# A nanobody against a ferritin-like diiron domain protein

The target is a ferritin-like diiron domain-containing protein, and the sequence shown may be one domain of it.

Target, numbered sequentially from its first residue: MKDLKGTKTEKNLMEAFAGESQARNKYTYFASKAKKEGYEQIASIFLETAENEKEHAKLHFKKLEGIGNTIDNLKAAAAGENFEWTEMYPRMAKDAREEGFEEIAKMFEGIAEIEKGHEARYQKLLKI

Starting nanobody, numbered the same way: EVQLVESGGGLVQAGGSLRLSCVASGISIRRDILAWYRQPPGNERDWVATINLLNTYYADSVKGRFTVSRDNAKNTLYLQMNSLEPEDTATYYCWDRTNRIWGQGTLVTVSS

The predicted pose of the binder on its target:
Amino acid sequence: MKDLKGTKTEKNLMEAFAGESQARNKYTYFASKAKKEGYEQIASIFLETAENEKEHAKLHFKKLEGIGNTIDNLKAAAAGENFEWTEMYPRMAKDAREEGFEEIAKMFEGIAEIEKGHEARYQKLLKI
Amino acid sequence: EVQLVESGGGLVQAGGSLRLSCVASGISIRRDILAWYRQPPGNERDWVATINLLNTYYADSVKGRFTVSRDNAKNTLYLQMNSLEPEDTATYYCWDRTNRIWGQGTLVTVSS
Repeated sequence: MKDLKGTKTEKNLMEAFAGESQARNKYTYFASKAKKEGYEQIASIFLETAENEKEHAKLHFKKLEGIGNTIDNLKAAAAGENFEWTEMYPRMAKDAREEGFEEIAKMFEGIAEIEKGHEARYQKLLKI
Repeated sequence: EVQLVESGGGLVQAGGSLRLSCVASGISIRRDILAWYRQPPGNERDWVATINLLNTYYADSVKGRFTVSRDNAKNTLYLQMNSLEPEDTATYYCWDRTNRIWGQGTLVTVSS
């Protein structure tokens, strides 16, 4: 199989995965709003479309070879959570605070604490 | 046996460029979260760059000058270092965060 690395196709698959994943999440939030406003059919359409976007994202992620066996996926998940709470969110919080966005900085720090817990849970599963 | 082996370090004049390589054996790095760290003489290891399946991330001190990449066919992680400054002098280590494996390091010295 031809290596995707460095190709436009790889970049396009990453972009498509990101876009479909964002759309899926946004549509679930739109559905929640529609339901609160009494638009049950519109809420159902948003949820159905969100499910389609999830399946599209999965197709792209599979082409990027993002899914391994369960042990591989647990290692990947644990590493991702570790990166997020040790490096990504602390940097983002620092930047937000320096720019005067104190509430956003605190939100990033709070999420980092949650991701630390997620990593610990995945690490426990790897010991089973 | 699983190993990460860095190479490509050396002496370079300020303003110059180097490309570091980190070859993995015994594992595939295709889906791994990989990083470069550096340890200046007499100091702690500092984070330089991270690459995962979807994204790359850089420390502020190297952003715009360094580029991390990988080549799955060669099972190799790269760090392209441009516009080198004396402050970039350090031992550079690759790290596989997914498998928790460090390389042994390669020395980069940037002279004035």

Every structure and every effect on binding described here is computed by a model, and no experiment has tested any of them.

## The tip of CDR2

How would you classify the effect of L54H on predicted binding to the target: increased, decreased or unchanged? Decreased, and by a large margin, so the starting design remains the baseline. L54 sits in the binder's CDR2, where its greasy side chain rests against the target's M14 and F17. With histidine there, the model no longer settles on a dependable placement, so no new contacts can be read. A plausible reason is polarity: histidine is a poorer match than leucine for a methionine and a phenylalanine.

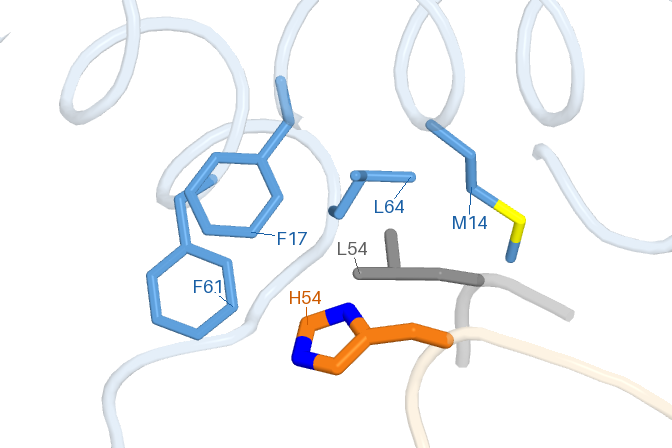
L54H in close-up, with the old side chain in gray, the new one in orange and the target's M14, F17, F61 and L64 in blue. Dashes in these pictures mark polar contacts in a single prediction; the discussion ignores those that don't recur across predictions.

## CDR1, from R30 to I33

Categorise R30K: is it predicted to be affinity-enhancing, affinity-reducing or affinity-neutral? Affinity-neutral, or close to it, and the baseline keeps its arginine. R30 lies in the binder's CDR1, where it packs against the target's E65 and forms a salt bridge with it. K30 gives up the packing but keeps the salt bridge. Elsewhere, the binder's R100 trades a salt bridge with the target's E119 for a hydrogen bond to Q123. The likely reason for so little change is that lysine carries the same positive charge as arginine.

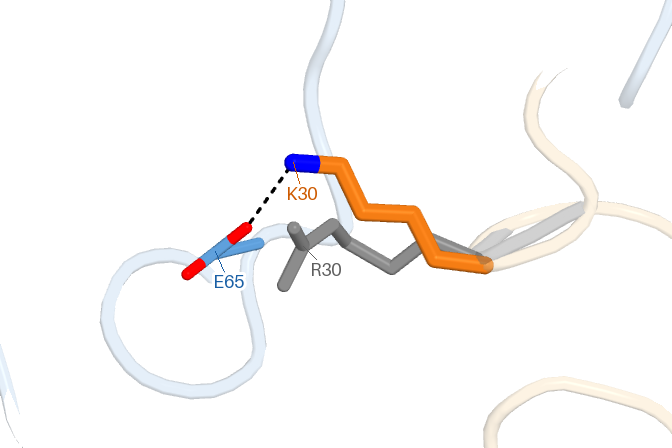
R30K beside the target's E65.

Is binding to the target predicted to be lower or higher after R31H/I33F/N99W? Lower, so none of the three mutations is kept. In the baseline, the binder's R31 packs on the target's G66 and pairs with the negative charge of D72, I33 rests on A79, and N99 in CDR3 comes only loosely near K75. The model gives no trustworthy position for any of the three replacements. The contacts therefore can't show which mutation does the harm, or whether it takes the combination.

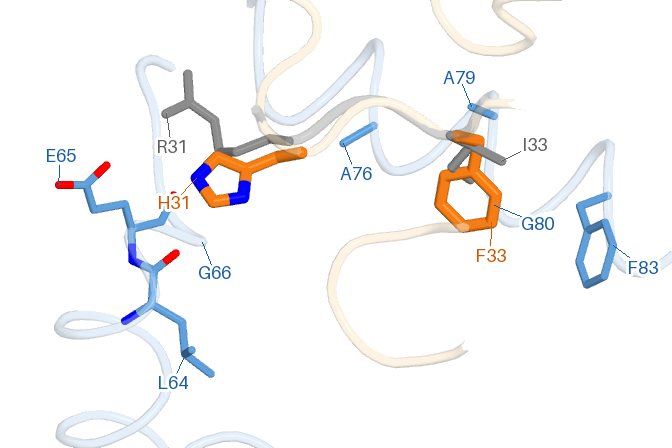
R31H and I33F, with the target's L64, E65, G66, A76, A79, G80 and F83.

Should I33F, made alone, be considered a gain-of-binding variant? Yes, it is predicted to gain binding, and it becomes the new baseline. Where the binder's I33 touched only the target's A79, F33 covers A79, G80 and F83. The binder's W47 also comes to rest on F83. There are costs: L54 leaves M14, R100 loses its salt bridge with E119, and the binder's K63 sits near the like-charged R91. The gain probably reflects size and aromaticity, since phenylalanine can cover more of this greasy patch than isoleucine. It also means that the loss in the previous design can't be pinned on I33F by itself; R31H, N99W or the combination is the likelier source.

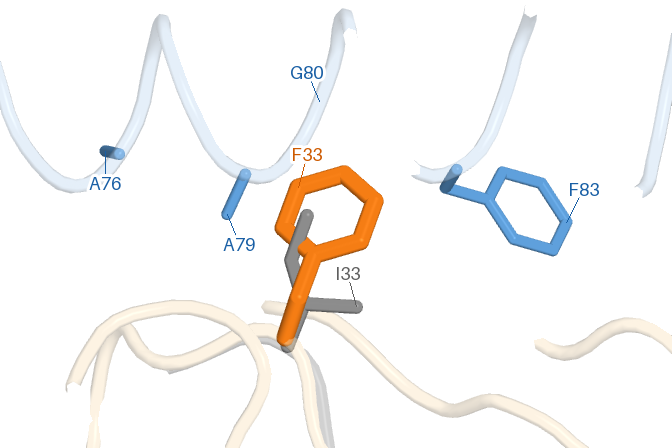
I33F against the target's A76, A79, G80 and F83.

Does R31Y render the binder less effective, by prediction, at binding the target? Yes, less effective, and the baseline keeps R31. This one is a useful puzzle, because Y31 appears well occupied: its side chain hydrogen-bonds to the backbone of the target's E65, I67 and G68, and it packs on G66, I67, G68 and D72. Against that, the salt bridge from R31 to D72 is gone, the binder's W47 loses F83 and E87, and the binder's D71 comes near the like-charged D3. The contacts don't settle which of these matters. They do show that a longer list of contacts need not mean better predicted binding.

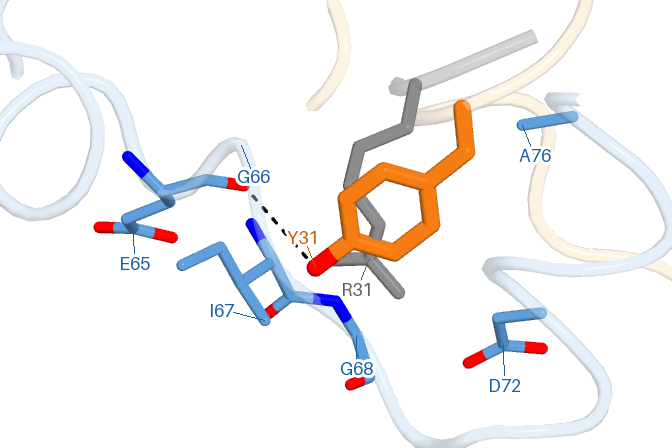
R31Y near the target's E65, G66, I67, G68, D72 and A76.

## CDR3 at F83, and the outer end of CDR1

How should the effect of R97Y on predicted binding be classified: increased, decreased or unchanged? Increased, and Y97 joins F33 in the baseline. R97 sits in the binder's CDR3, packed on the target's A79, N82 and F83, with hydrogen bonds to N82 and T86. Y97 gives up those hydrogen bonds but keeps all the packing, and the binder's R100 regains its salt bridge with E119. The inference is that an aromatic ring suits the surface around F83 better than a charged, flexible arginine does.

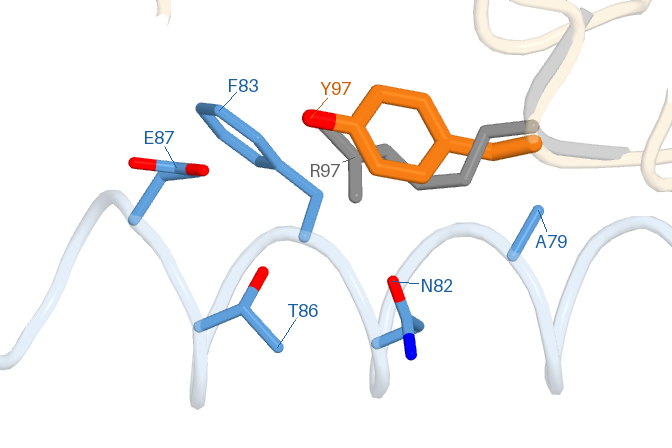
R97Y with the target's A79, N82, F83, T86 and E87.

Categorise S28W: predicted affinity-enhancing, affinity-reducing or affinity-neutral? Affinity-reducing, strongly so, and S28 stays in the baseline. This CDR1 serine has no steady contact with the target. W28 finds one, packing on the target's K5, while L54 gains M14 and Y57 gains M88. The binder's R31, however, drops both its packing on G66 and its salt bridge with D72, keeping only a hydrogen bond to the backbone of E65. Perhaps the bulky tryptophan, in this setting, disturbs its neighbour more than its own contact repays.

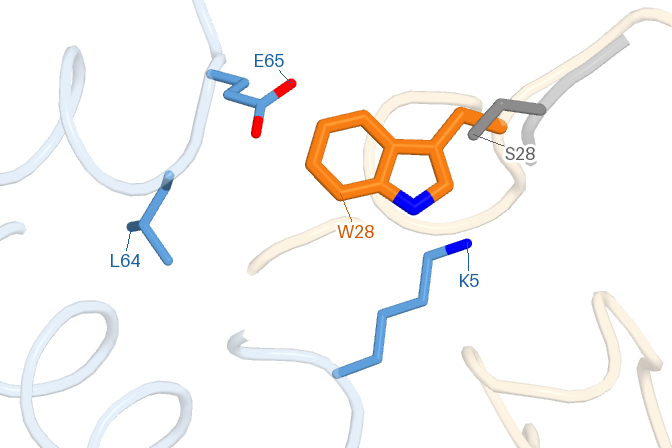
S28W near the target's K5, L64 and E65, with the old binder laid onto the new pose.

Is predicted binding lower or higher after R30Q/Y97W/N99F? Much lower, and the baseline is unchanged. Before the mutations, the binder's R30 packs on the target's E65, pairs with its charge and hydrogen-bonds to its backbone. Y97 packs on A79, N82 and F83, and N99 has only a loose approach to K75. None of the three new side chains is placed reliably. With no variant here to separate them, the loss belongs to the set, and it would be unsafe to conclude that tryptophan alone fails at position 97.

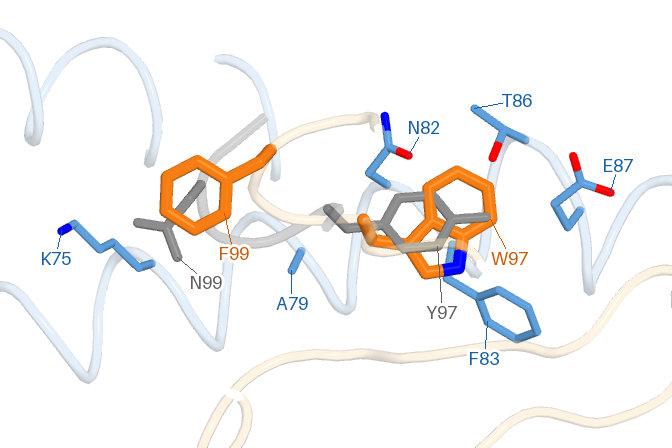
Y97W and N99F, with the target's K75, A79, N82, F83, T86 and E87.

## CDR2 and CDR1 against the helices

Should Y57V be considered a gain-of-binding variant? No, it is predicted to lose binding, so Y57 stays. In the baseline this CDR2 tyrosine packs on the target's F83. V57 no longer reaches that phenylalanine and makes only a marginal approach to R91. The binder's R31 also shifts, giving up its packing on G66 for a hydrogen bond to the backbone of E65. Size is the simplest explanation: valine is too small to replace tyrosine's contact with F83.

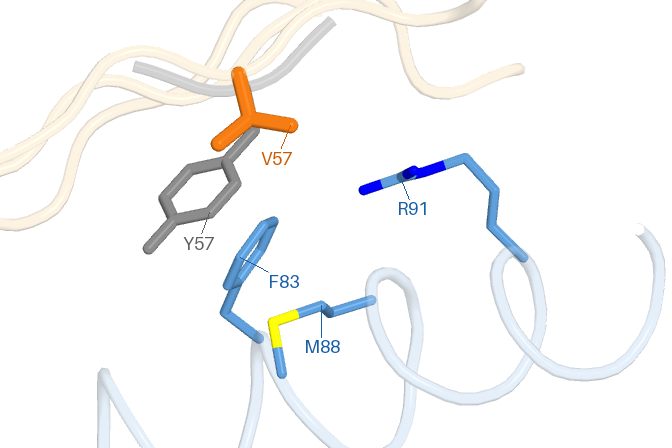
Y57V with the target's F83, M88 and R91.

Does S28W/R30I/R31N/L53M render the binder less effective, by prediction, at binding the target? No, more effective, and all four mutations enter the baseline. The whole binder shifts on the target, and CDR1 is rearranged with it. W28 now hydrogen-bonds to the backbone of the target's E65 and packs on G66, I67, G68, D72 and A76. I30 gives up R30's salt bridge with E65 and instead packs on M14, F61 and L64. N31 loses the salt bridge with D72 but hydrogen-bonds to the backbone of G66 and packs on A76. M53, in CDR2, packs on M14 and F17, where L53 had only loose contacts. On the debit side, F33 loses A79 and L54 loses F17.

The four mutations arrive together, so none can claim the gain. One reading is that greasy side chains at 30 and 53 suit the target's greasy M14 region. W28, harmful when added alone to the earlier baseline, is clearly dependent on its surroundings.

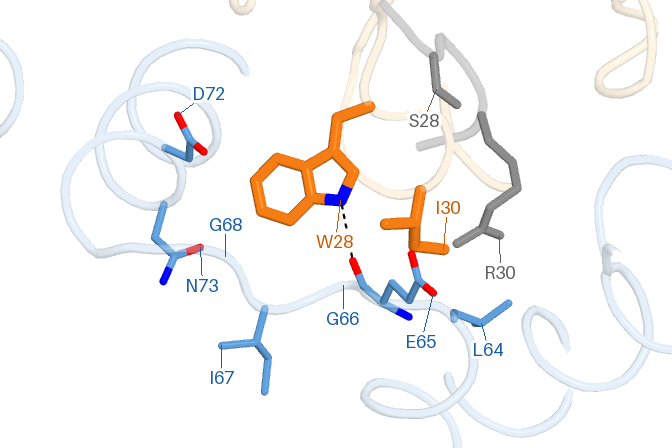
S28W and R30I, with the target's L64, E65, G66, I67, G68, D72 and N73, and the old binder laid onto the new pose.

How would you classify N52H/L54I/T56I: predicted binding increased, decreased or unchanged? Increased, and these three CDR2 mutations are carried forward. The contacts say little about why. I54 packs on the target's M14 and E15 exactly as L54 did, and positions 52 and 56 have no steady contact with the target before or after. Elsewhere, F33 recovers its packing on A79, and the binder's D60 packs on R91. Those changes may help, but nothing separates the three mutations, and the direct contacts don't explain the gain.

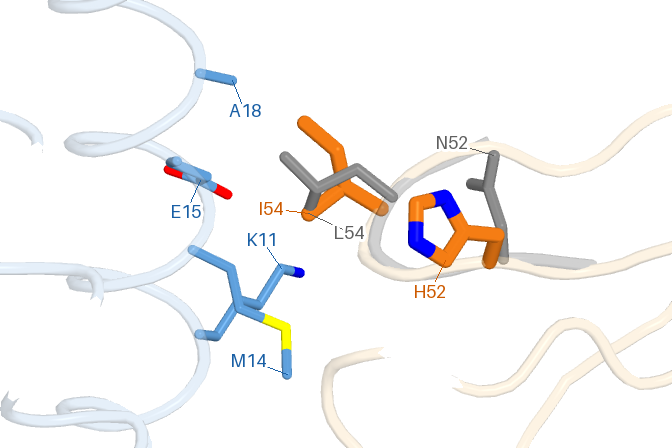
L54I and N52H near the target's K11, M14, E15 and A18.

## CDR3 beside K75, and CDR2 beside R91

Categorise T98E: affinity-enhancing, affinity-reducing or affinity-neutral, as predicted? Affinity-reducing, so T98 remains. On paper, a glutamate near the target's K75 looks attractive, since the charges are opposite. E98 does pack on K75 and on A76, but no salt bridge appears. Meanwhile the binder's W28 moves away from E65, G66 and I67 towards L4, K5 and E10. The contacts alone don't explain the loss; the lesson is that opposite charges placed near each other don't guarantee a useful pairing.

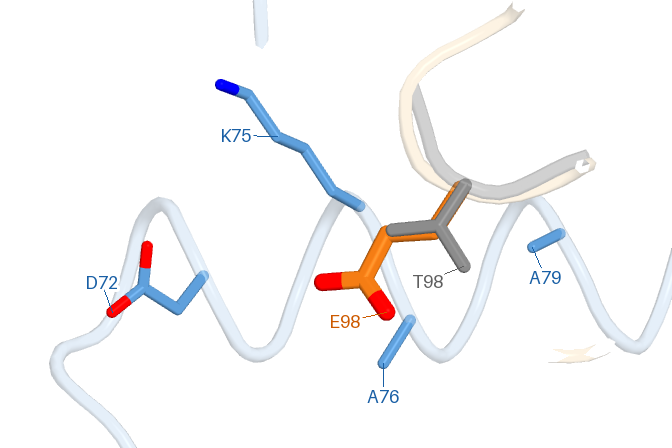
T98E with the target's D72, K75, A76 and A79.

Is predicted binding to the target lower or higher after Y58V? Neither; it is essentially the same, and the baseline keeps Y58. In this part of CDR2, the binder's own backbone at position 58 hydrogen-bonds to the target's R91. That bond is no longer listed with V58, which only just approaches R91. W28 also loses E65, G66 and I67, while N31 and M53 both gain packing on F61 and the binder's A73 gains K5. The near-neutral result is reasonable if the tyrosine side chain itself adds little, as its lack of listed contacts suggests.

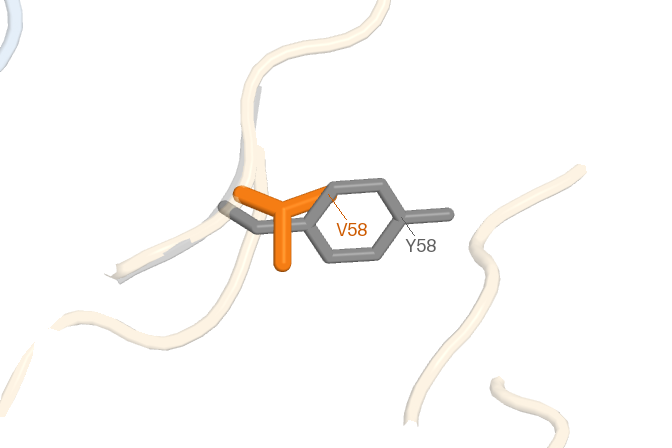
Y58V, where no target residue is close enough to be drawn.

Should W28D/Y57L/Y58W be considered a gain-of-binding variant? No, it is predicted to lose binding heavily, and none of it is kept. D28 exchanges the tryptophan's contacts around the target's E65 to D72 for a salt bridge with K5, and it lies close to the like-charged E65. L57 still packs on F83 and M88 and adds R91, while W58 keeps the backbone hydrogen bond to R91. CDR1 rearranges too, with I30 leaving L64 for E10. Repulsion between D28 and E65 may contribute, but the three mutations are not separated.

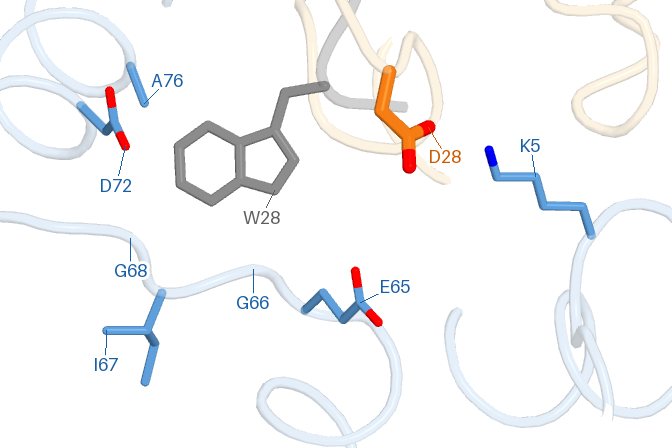
W28D with the target's K5, E65, G66, I67, G68, D72 and A76.

## The aromatic patch, and CDR1 again

Does F33D/Y57Q/Y58S/Y97R render the binder less effective, by prediction, at binding the target? Yes, far less effective, and the baseline stands. Three of the side chains removed are aromatic rings touching the target's F83: F33 also covers A79 and G80, Y57 also covers M88, and Y97 also covers A79. The fourth, Y58, contributes a backbone hydrogen bond to R91. None of the replacements has a dependable position. Swapping so much aromatic surface for polar or charged groups is a likely cause, though the individual shares are unknown.

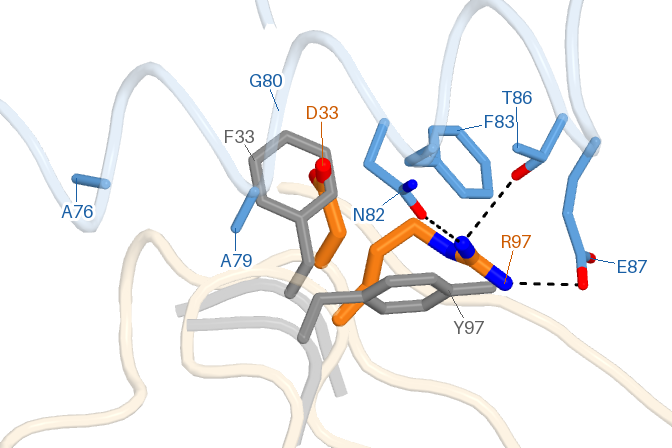
Y97R and F33D, with the target's A76, A79, G80, N82, F83, T86 and E87.

Classify W28H/I30F/M53I/T98F: is predicted binding increased, decreased or unchanged? Decreased, by a wide margin, so all four are dropped. The baseline has W28 along the target's E65 to D72 stretch, I30 on M14, L64 and G66, M53 on M14 and F17, and T98 on K75. After the mutations, the model can't place any of the four new side chains with assurance. Even the mostly greasy replacements don't rescue the design, but the contacts can't say which one is at fault.

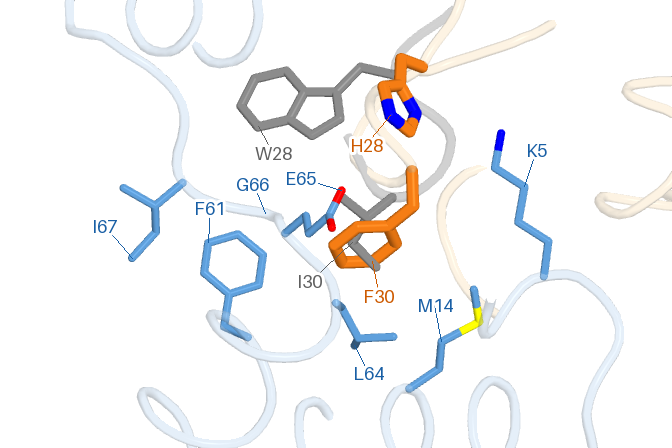
W28H and I30F, with the target's K5, M14, F61, L64, E65, G66 and I67.

Categorise W28H on its own: predicted affinity-enhancing, affinity-reducing or affinity-neutral? Affinity-neutral, near enough, and W28 stays in the baseline. H28 makes only a fleeting approach to the target's E65, so nearly all of the tryptophan's contacts vanish. I29 also loses K5, N31 loses A76, and D60 loses R91. The inference is that W28's many contacts add little net predicted binding here. The heavy loss in the previous design therefore needs I30F, M53I, T98F or some combination, rather than W28H alone.

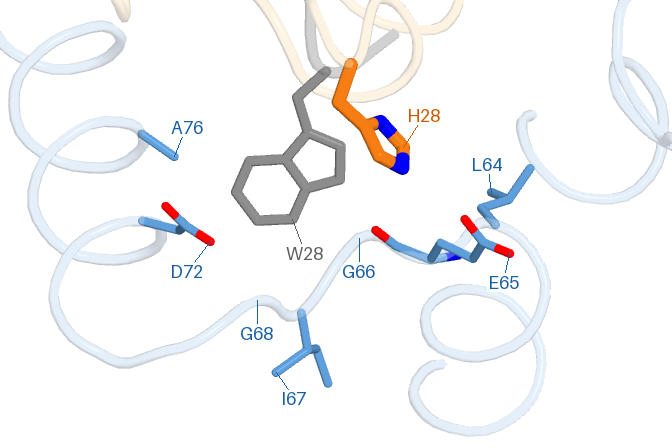
W28H with the target's L64, E65, G66, I67, G68, D72 and A76.

Is predicted binding lower or higher after I29L/I30S/I54P/T98R? Much lower, and the baseline is untouched. The binder shifts on the target. L29 loses the contact with the target's K5, S30 loses M14, L64 and G66, and P54 keeps M14 but not E15. R98 leaves K75 for A76 and A79. W28 drops E65, G66 and I67, while N31 moves to K5 and E10, and H52 gains F83. Losing the greasy side chain at position 30 may matter, but four mutations together allow no firm assignment.

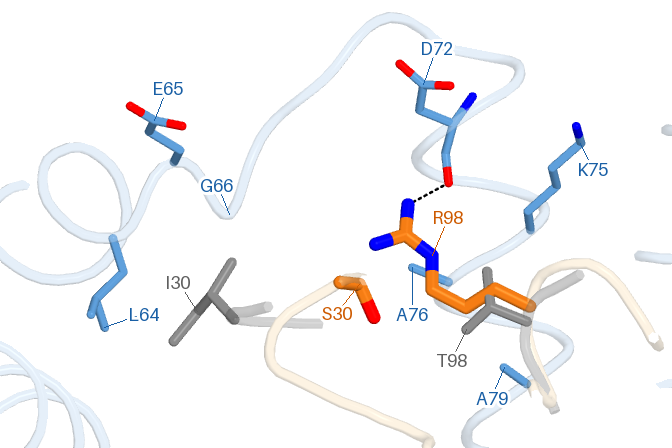
T98R and I30S, with the target's L64, E65, G66, D72, K75, A76 and A79.

Should F33E be considered a gain-of-binding variant? No, it is predicted to lose binding, and by a large amount; F33 stays. This is a single mutation, so the loss can be assigned to it. F33 packs on the target's A79, G80 and F83, whereas E33 has no reliable placement. The likely reason is that a negatively charged side chain is a poor match for a patch of alanine, glycine and phenylalanine.

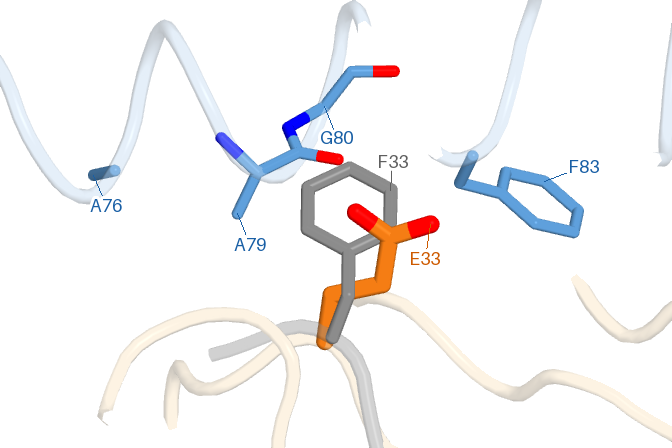
F33E with the target's A76, A79, G80 and F83, laid onto the earlier design's pose.

## The best design as a whole

The best design overall is the baseline that took in N52H/L54I/T56I. Relative to the start, it carries S28W, R30I, R31N, I33F, N52H, L53M, L54I, T56I and R97Y, and it is predicted to bind far better.

Final nanobody: EVQLVESGGGLVQAGGSLRLSCVASGIWIINDFLAWYRQPPGNERDWVATIHMINIYYADSVKGRFTVSRDNAKNTLYLQMNSLEPEDTATYYCWDYTNRIWGQGTLVTVSS

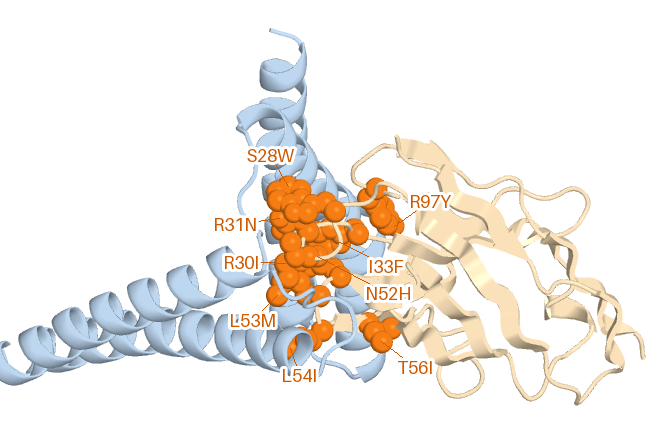
The whole final complex, with the target in pale blue, the binder in pale orange and the side chains that differ from the start as orange spheres.

## What this target wants from a binder

The predictions favor an aromatic cluster over the target's A79, G80 and F83. Position 33 is the clearest case: phenylalanine beats isoleucine, and glutamate is strongly disfavored. Tyrosine at 97 is favored over arginine, and tyrosine at 57 over valine. Polar, charged or undersized side chains are best avoided on this patch.

The second region lies around the target's M14 and F17. Position 54 wants a greasy side chain; histidine there is predicted to be very costly, while isoleucine is acceptable within a favorable set. Isoleucine at 30 and methionine at 53 fit the same pattern, with the caution that they were only improved upon, or spoiled, in company with other mutations.

The loop from E65 to G68 is more forgiving and harder to read. Lysine replaces arginine at 30 without much change, and W28 can become histidine at little predicted cost in the final setting, yet R31Y loses despite its many contacts. Near K75, threonine at 98 is favored over glutamate, and the larger replacements appear only in losing sets. Position 58 tolerates valine.

Two habits follow. Match greasy surface with greasy or aromatic side chains before reaching for new charges, and judge a mutation in its setting, since W28 hurts one baseline and belongs to a set that improves another.